User: The target is a DUF4920 domain-containing protein from Marinilabiliales: MKKTLSLLFVAIALIACNSSQKKTSESDQNTIKSVSVDKLLGQAETLVDQTIKVKGHVTHTCKHSGKRCFLVGDNEQFTIRVEAGGKITGFNRDLVGNTIEVEGILKERRLSKEYIDQMEHEVNEKAKEDGTAETCATEMNNINDMRSWMKSNNKDHYSIYFIEGTNYEMVK

The starting design is a 65-residue minibinder: QEHFFSGNYPNIRKFAAEYQALVDSGEITNERLLELIEKYEDKAEDPELFYLLMQFYFDQIAARQ

Co-folded model of the target and the binder:
């Protein structure tokens, strides 16, 4: 089984203990403290629709539009997508290879079990018509990975997390 | 013909079909997948589904070794 990781929700289980005890330091100015991509994704379920700050390494920006960039954390297995918004007019390709700090709103898109069941039905119907078993194997692997995530997390949906970015800064 | 992403997603379907063609020919690599991503990412009808496929395809290449 591969994980597509999986975001490895181990941290989510631990979060129930930790987040309840935390009170942030009264740090003066301002603001939301930046967290790593790995930590953000470990707490994602509780942070949906909230303003967050995340630090990560830029691995890719959209080539033509600059509307999106992709950040990884320290272990590079956890990636999160950032959409340009607010003060962000675009992500320059020169950001690739650099570390940035993004402020934005964490969002979740859920693919329901019913939606995934329909995807599987369509793949199976296509396989009967075309005899394209190899193409269907790729699609079924995708579906099986989503179902594995749902089972491991005891959910009836598959979650896609991303950030509607509002500002970013380079980190030295 | 019904789309398995609950909509008419012709660019995402072309992306998936071109990925599969590289898999079938034995030519799929991370570099080839990145070329496909750059070709389709600004046309994709649904960015969340497109980038979900992107992540699955990178994982599939890694699993083959």
């Amino acid at each position: 089984m591969k994980k597509t990781l999986s975001l490895l929700f181990v941290a989510i289980a631990l979060i129930a203990c930790n987040s309840s005890q935390k009170k942030t330091s009264e740090s003066d100015q301002n603001t939301i403290k930046s967290v790593s991509v790995d930590k953000l994704l470990g707490q994602a379920e509780t942070l949906v629709d909230q303003t967050i700050k995340v630090k990560g390494h830029v691995t890719h920006t959209c080539k033509h539009s600059g509307k999106r960039c992709f950040l990884v954390g320290d272990n590079e297995q956890f990636t999160i997508r950032v959409e340009a918004g607010g003060k962000i007019t675009g992500f320059n390709r020169d950001l690739v290879g650099n570390t940035i700090e993004v402020e934005g709103i964490l969002k979740e898109r859920r693919l329901s079990k019913e939606y995934i069941d329909q995807m599987e039905h369509e793949v199976n119907e296509k396989a009967k018509e075309d005899g394209t078993a190899e193409t269907c194997a790729t699609e079924m692997n995708n579906i099986n990975d989503m179902r594995s995530w749902m089972k491991s997390n005891n959910k009836d949906h598959y979650s896609i997390y991303f950030i509607e970015g509002t500002n970013y800064e380079m980190v030295k | 013909q019904e789309h398995f992403f609950s909509g008419n997603y012709p660019n995402i379907r072309k992306f998936a079909a071109e990925y599969q063609a590289l898999v079938d020919s034995g030519e799929i690599t991370n570099e080839r997948l990145l070329e496909l991503i750059e070709k389709y990412e600004d046309k994709a009808e649904d960015p969340e589904l497109f980038y979900l496929l992107m992540q699955f395809y990178f994982d599939q290449i890694a699993a083959r070794q």

Where do they meet?

Model: Binder helix 2 sets acidic residues against the target's H60, K63 and R68. Helix 3 lies across target strands bearing F70, R81, R109 and I160, while the binder's opening loop and helix 1 reach target helices at M119 and T138. These structures and all binding effects, however plausible, are computed rather than measured. Each variant is built on the reference, meaning the best design so far, and compared with it.

User: Would the binder bind better or worse after E to L at position 41?

Model: Far worse, by prediction. E41, on helix 2, hydrogen-bonds to the target's H60 and K63 backbone and rests against its C62. Leucine's side chain cannot form those bonds, which may explain the loss, though the variant has no reliable pose to inspect.

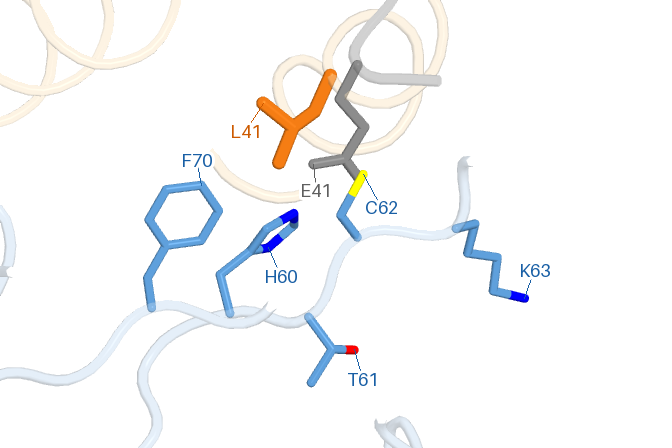
E to L at position 41, with the old side chain gray, the new one orange and target H60, C62 and K63 blue. These views use one predicted model apiece and draw its polar contacts as dashes; the discussion ignores those that don't recur across predictions.

User: Tell me whether E to I at position 41 with D to H at position 42 gains or loses affinity.

Model: It loses predicted affinity. Besides E41's bonds, this gives up the acid of D42, which hydrogen-bonds to target S65 and forms a salt bridge with target R68. The new binding geometry is uncertain, and either mutation could be responsible.

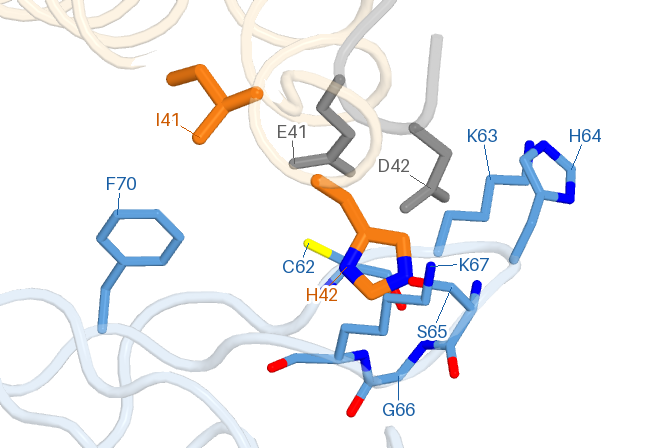
E to I at position 41 and D to H at position 42, overlaid on the reference pose near target C62, K63 and S65.

User: Is it true that E to R at position 38 with D to R at position 42 would leave binding unaffected?

Model: No, binding is expected to drop sharply. The binder's E38 and D42 pair with the target's K63 and R68, respectively. Two arginines would plausibly be repelled by that positive patch, but no dependable structure confirms it.

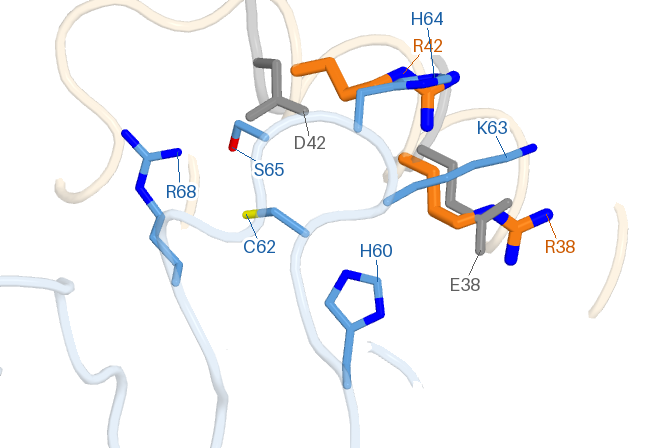
E to R at position 38 and D to R at position 42, overlaid on the reference pose near target K63 and R68.

User: Evaluate F to H at position 4 with E to I at position 38: better binder, worse or equivalent?

Model: A much worse binder, as modelled. F4, in the opening loop, lies against target M119, and histidine is more polar. Isoleucine cannot keep E38's salt bridge to target K63. The variant cannot be placed with confidence, and the two effects cannot be separated.

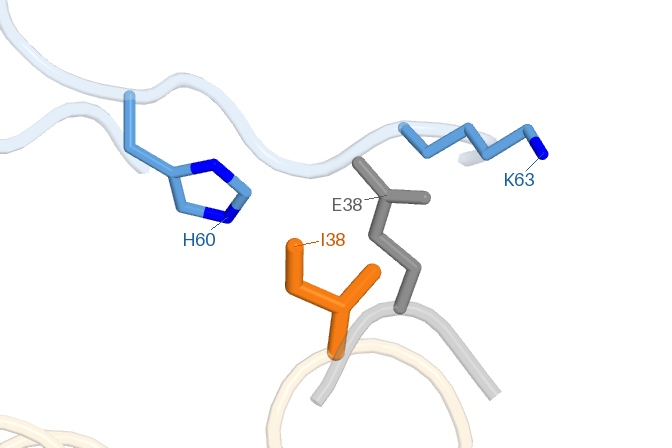
E to I at position 38, overlaid on the reference pose beside target H60 and K63.

User: Is D to F at position 24 expected to increase affinity?

Model: No; little change is expected. D24, on helix 1, only grazes target E134 and T135, and phenylalanine finds no lasting partner. The binder shifts, trading some contacts for others, and the starting design remains the reference.

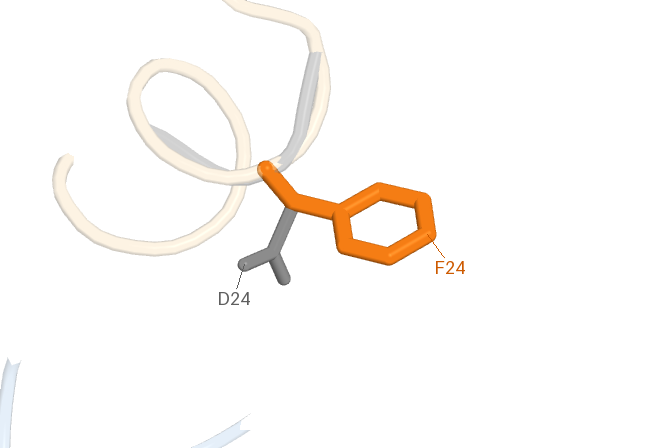
D to F at position 24, with the old binder overlaid on the new pose and no target residue close enough to draw.

User: Does E to P at position 2 with L to D at position 52 weaken or strengthen the binder's grip?

Model: It greatly strengthens the predicted grip, and this variant becomes the reference. On helix 3, L52 sits against target Y158 and I160. Aspartate keeps the I160 contact and forms salt bridges with target R81 and R109. Loop position 2 goes from no stable contact to brushing target Y115. The binder also shifts: its H3 meets target Y115, M119 and E122, while its Q20 loses a hydrogen bond. Pairing an acid with two arginines is the likeliest benefit, though neither mutation is tested alone.

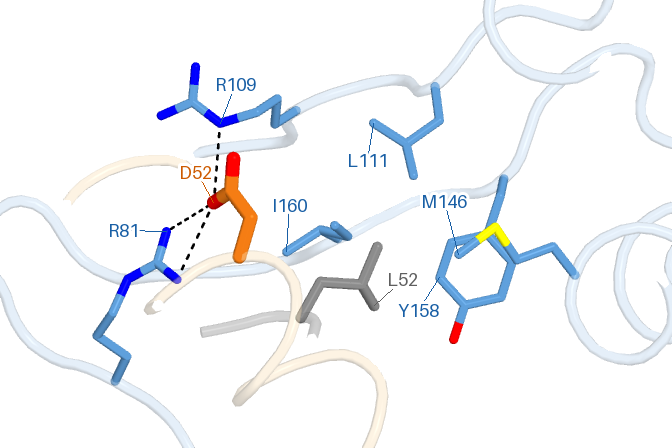
L to D at position 52, among target R81, R109, Y158 and I160.

User: Would binding be better or worse after P to N at position 2 and F to P at position 4?

Model: Neither; it is predicted to be similar. N2 gains a backbone hydrogen bond to target Y115, while F4's packing against target L111, M119 and M146 gives way to light contacts. The changes may offset each other, and neither is kept.

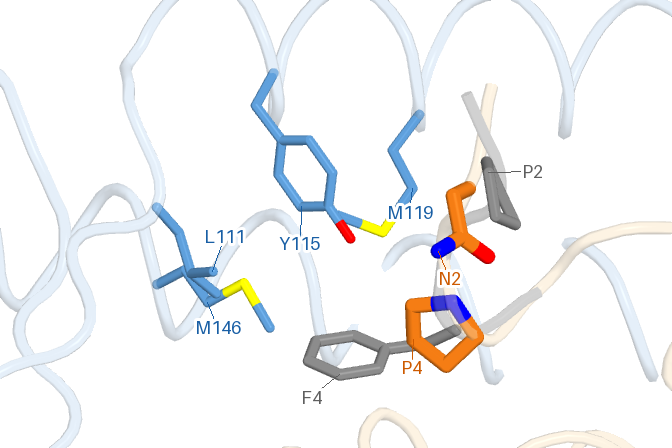
P to N at position 2 and F to P at position 4, near target L111, Y115, M119 and M146.

User: Tell me whether Q to Y at position 20 with L to Y at position 53 gains or loses affinity.

Model: Neither; computed affinity is about the same, so the reference stands. Q20 leans on target T138, and tyrosine adds hydrogen bonds to target N141, N142 and D145. Y53 bonds to N142, which L53 only skims. However, the binder's H3 loses contacts, possibly cancelling the gains.

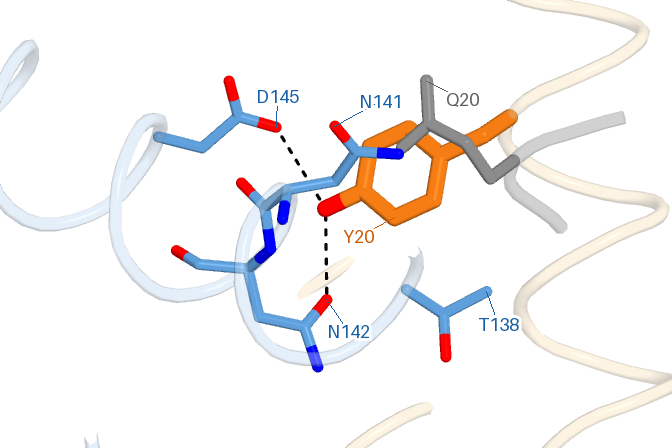
Q to Y at position 20, beside target T138, N141, N142 and D145.

User: Is it true that Q to K at position 55 would leave binding unaffected?

Model: No, predicted binding falls steeply. Q55, on helix 3, hydrogen-bonds to the target backbone at T79 and R81 and touches target I160. Lysine loses those bonds, and the pose moves. An amide can both donate and accept hydrogen bonds, which probably suits this strand better than a charged group that only donates.

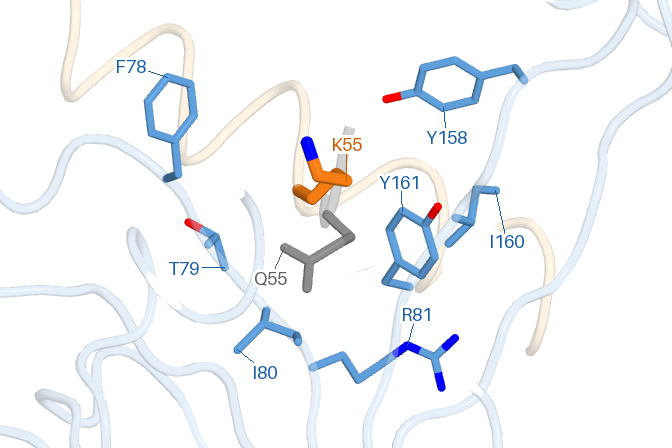
Q to K at position 55, near target T79, R81, Y158 and I160.

User: Evaluate R to F at position 13 with M to R at position 54: better, worse or equivalent?

Model: Far worse in the prediction, with no trustworthy pose. R13, on helix 1, sits near the like-charged target K126 but forms a salt bridge with target E139. M54 rests on target F70. Losing the bridge, putting a charge against that ring, or both could be the cause.

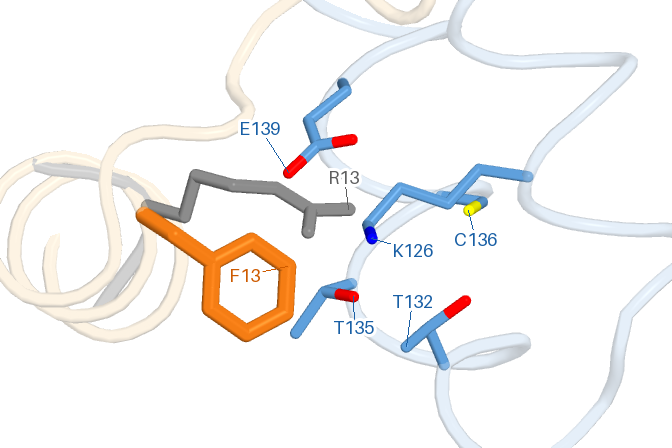
R to F at position 13, overlaid on the reference pose near target K126 and E139.

User: Is M to A at position 54 expected to increase affinity?

Model: Yes, an increase is expected, and the mutation joins the reference. Alanine hardly reaches target F70, where methionine packs, while the binder's E38 regains contact with target K63. The contacts do not clearly explain the gain; perhaps a small side chain lets its neighbours settle more comfortably.

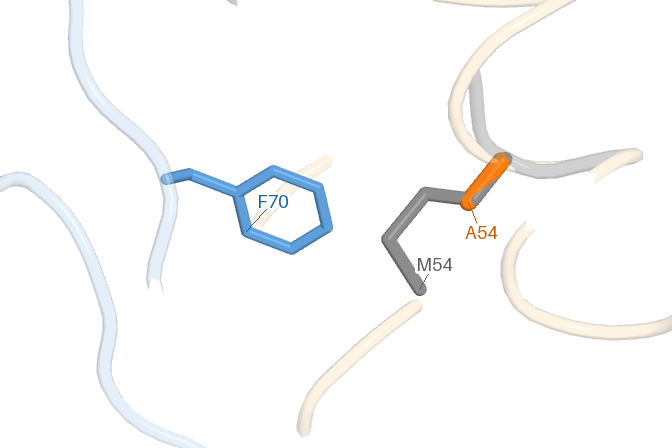
M to A at position 54, beside target F70.

User: Does Q to R at position 55 weaken or strengthen the grip?

Model: It weakens the modelled grip. Arginine keeps the bond to the target's T79 backbone and reaches the target's Y161 and L41, but loses glutamine's bond to R81 and contact with I80. As with lysine, a longer, positive side chain seems a poorer match for this strand.

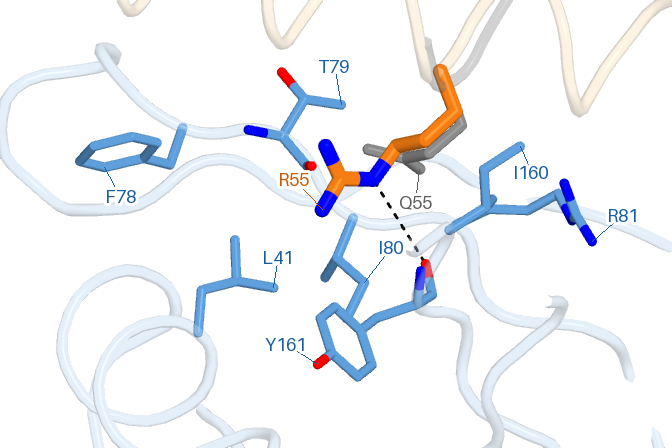
Q to R at position 55, among target L41, T79, R81 and Y161.

User: Would binding be better or worse after I to F at position 37 and Q to L at position 55?

Model: Worse, according to the prediction. F37, on helix 2, meets target H60 and F70 just as isoleucine does. L55 fits against target I80, R81 and I160 but makes neither of glutamine's hydrogen bonds. Their loss is the likelier cause, although the bulkier F37 may contribute.

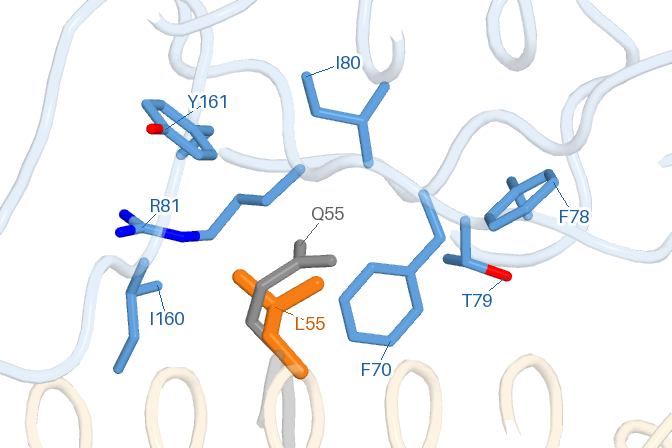
Q to L at position 55, near target T79, I80, R81 and I160.

User: Tell me whether E to Q at position 41 gains or loses affinity.

Model: Neither; predicted affinity holds, and the reference keeps E41. Glutamine retains the bond to the target's K63 backbone, while the binder's Y51 takes over bonding to target H60. Set beside the leucine result, this suggests hydrogen bonding matters more here than charge.

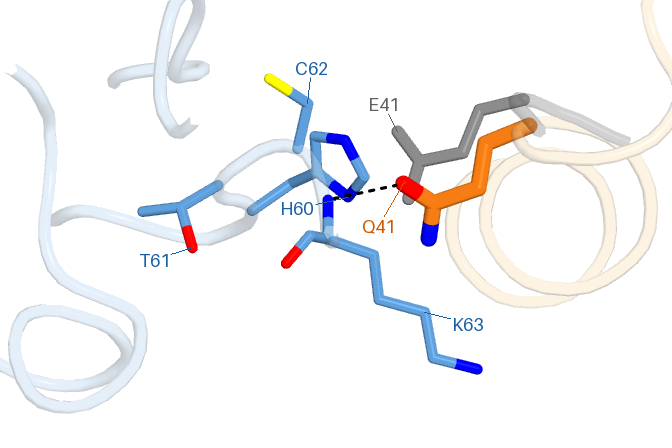
E to Q at position 41, beside target H60, C62 and K63.

User: Is it true that E to G at position 38 would leave binding unaffected?

Model: Yes, computed binding is essentially unaffected. Glycine gives up E38's packing against target K63 and its salt bridge, now with target R93, but keeps the backbone hydrogen bond to K63. The side chain appears dispensable in this pose.

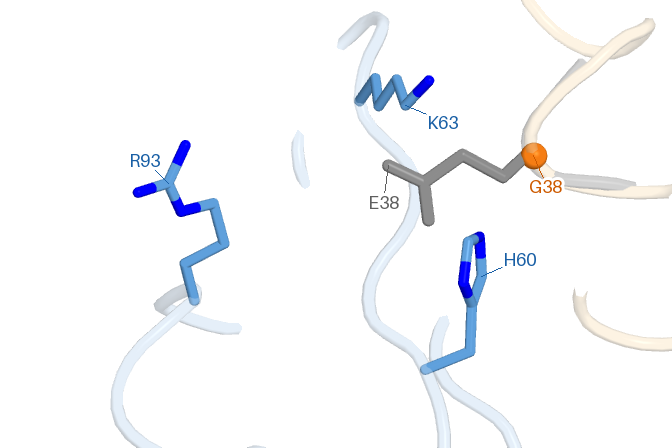
E to G at position 38, near target H60, K63 and R93.

User: Evaluate L to I at position 34 with E to F at position 38: better, worse or equivalent?

Model: Equivalent, as predicted, so neither is carried forward. I34, on helix 2, keeps leucine's contacts with target T59 and H60 and adds F70. F38 exchanges the salt bridge for contact with target H60, and the backbone bond to target K63 again survives.

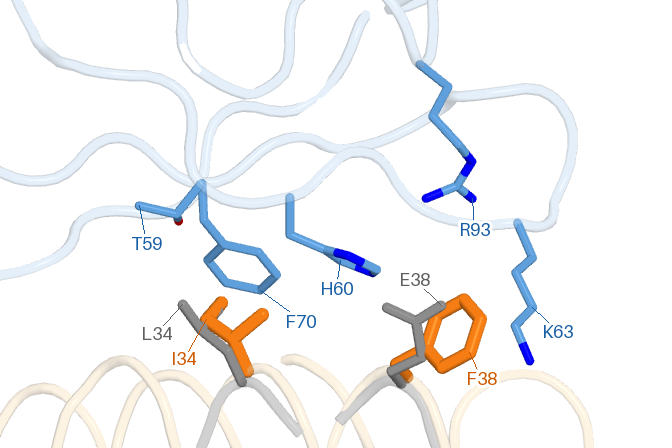
L to I at position 34 and E to F at position 38, among target T59, H60, K63, F70 and R93.

User: Is E to D at position 48 expected to increase affinity?

Model: No; it is expected to stay level. E48, on helix 3, now sits at the fringe of target R68 and R81. Aspartate forms a salt bridge with R68, but its benefit may be offset by the cost of shedding water.

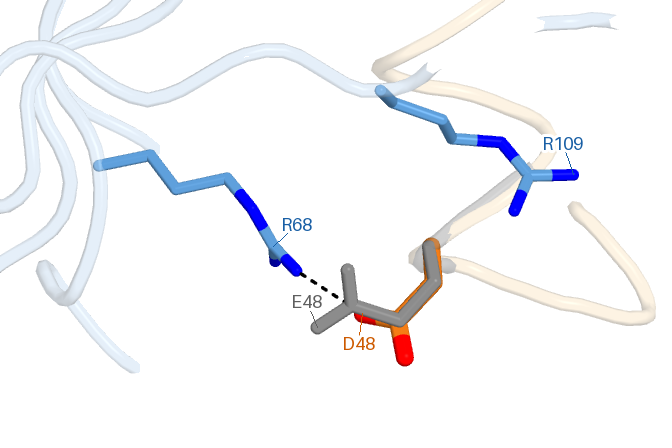
E to D at position 48, near target R68 and R109.

User: Does L to I at position 49 weaken or strengthen the grip?

Model: Neither; the predicted grip is essentially unchanged. Both side chains make only glancing contact with target Y115 from helix 3, so there is probably little to gain or lose.

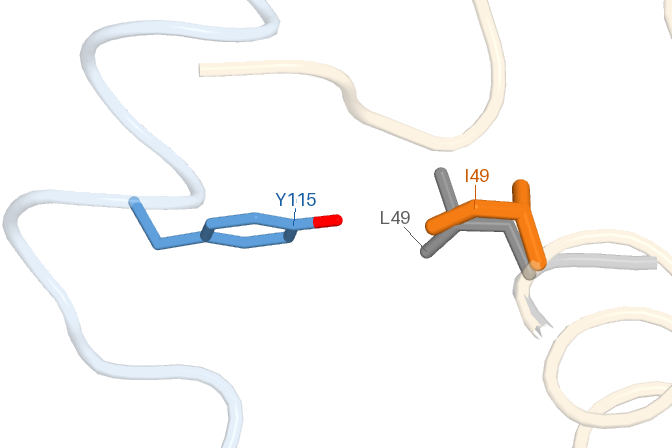
L to I at position 49, beside target Y115.

User: Would binding be better or worse after A to H at position 16 and L to S at position 53?

Model: Neither; similar binding is expected, and the reference stays. A16 on helix 1 and L53 on helix 3 only brush target T138 and N142, respectively, and their replacements make no consistent contact. Both positions seem peripheral.

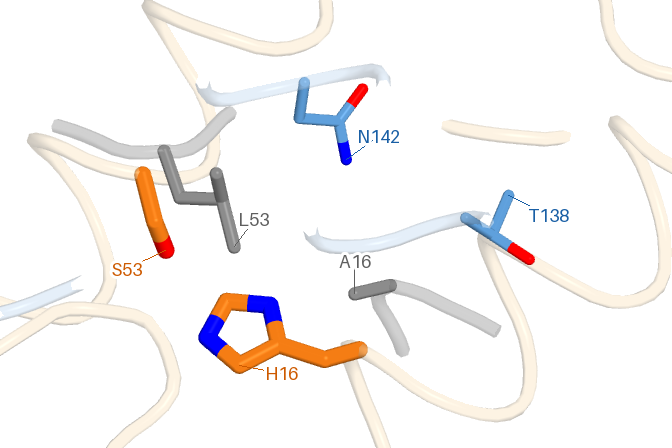
A to H at position 16 and L to S at position 53, near target T138 and N142.

User: Which design is best overall?

Model: The one combining E to P at position 2, L to D at position 52 and M to A at position 54. It is predicted to bind far better than the start, with a confidently modelled interface.

Its sequence is: QPHFFSGNYPNIRKFAAEYQALVDSGEITNERLLELIEKYEDKAEDPELFYDLAQFYFDQIAARQ

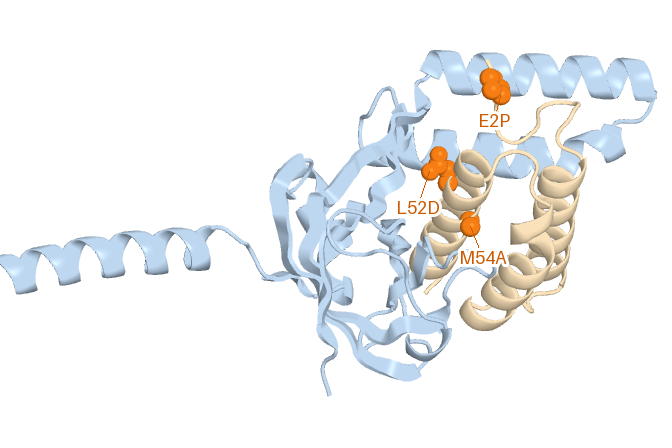
The whole final complex, with the target pale blue, the binder pale orange and side chains that differ from the start as orange spheres.

User: What does this target want from a binder?

Model: On binder helix 3, the predictions favor an acid at 52 facing target R81 and R109, although that mutation comes paired with proline at 2. They also favor small alanine at 54 beside target F70, and glutamine at 55 to bond with the target backbone at T79 and R81. On helix 2, they favor glutamate or glutamine at 41, reaching the target's K63 backbone. The binder's Y51, F56, F58 and opening loop supply the surrounding packing, mostly untested by mutation.

Binder positions 16, 24, 34, 48, 49 and 53 tolerate the substitutions tried, as does 38 in the later pose, and extra contacts alone do not ensure better predicted binding. The predictions argue against lysine, arginine or leucine at 55, aliphatic residues at 41, and arginines together at 38 and 42, facing the target's positive patch.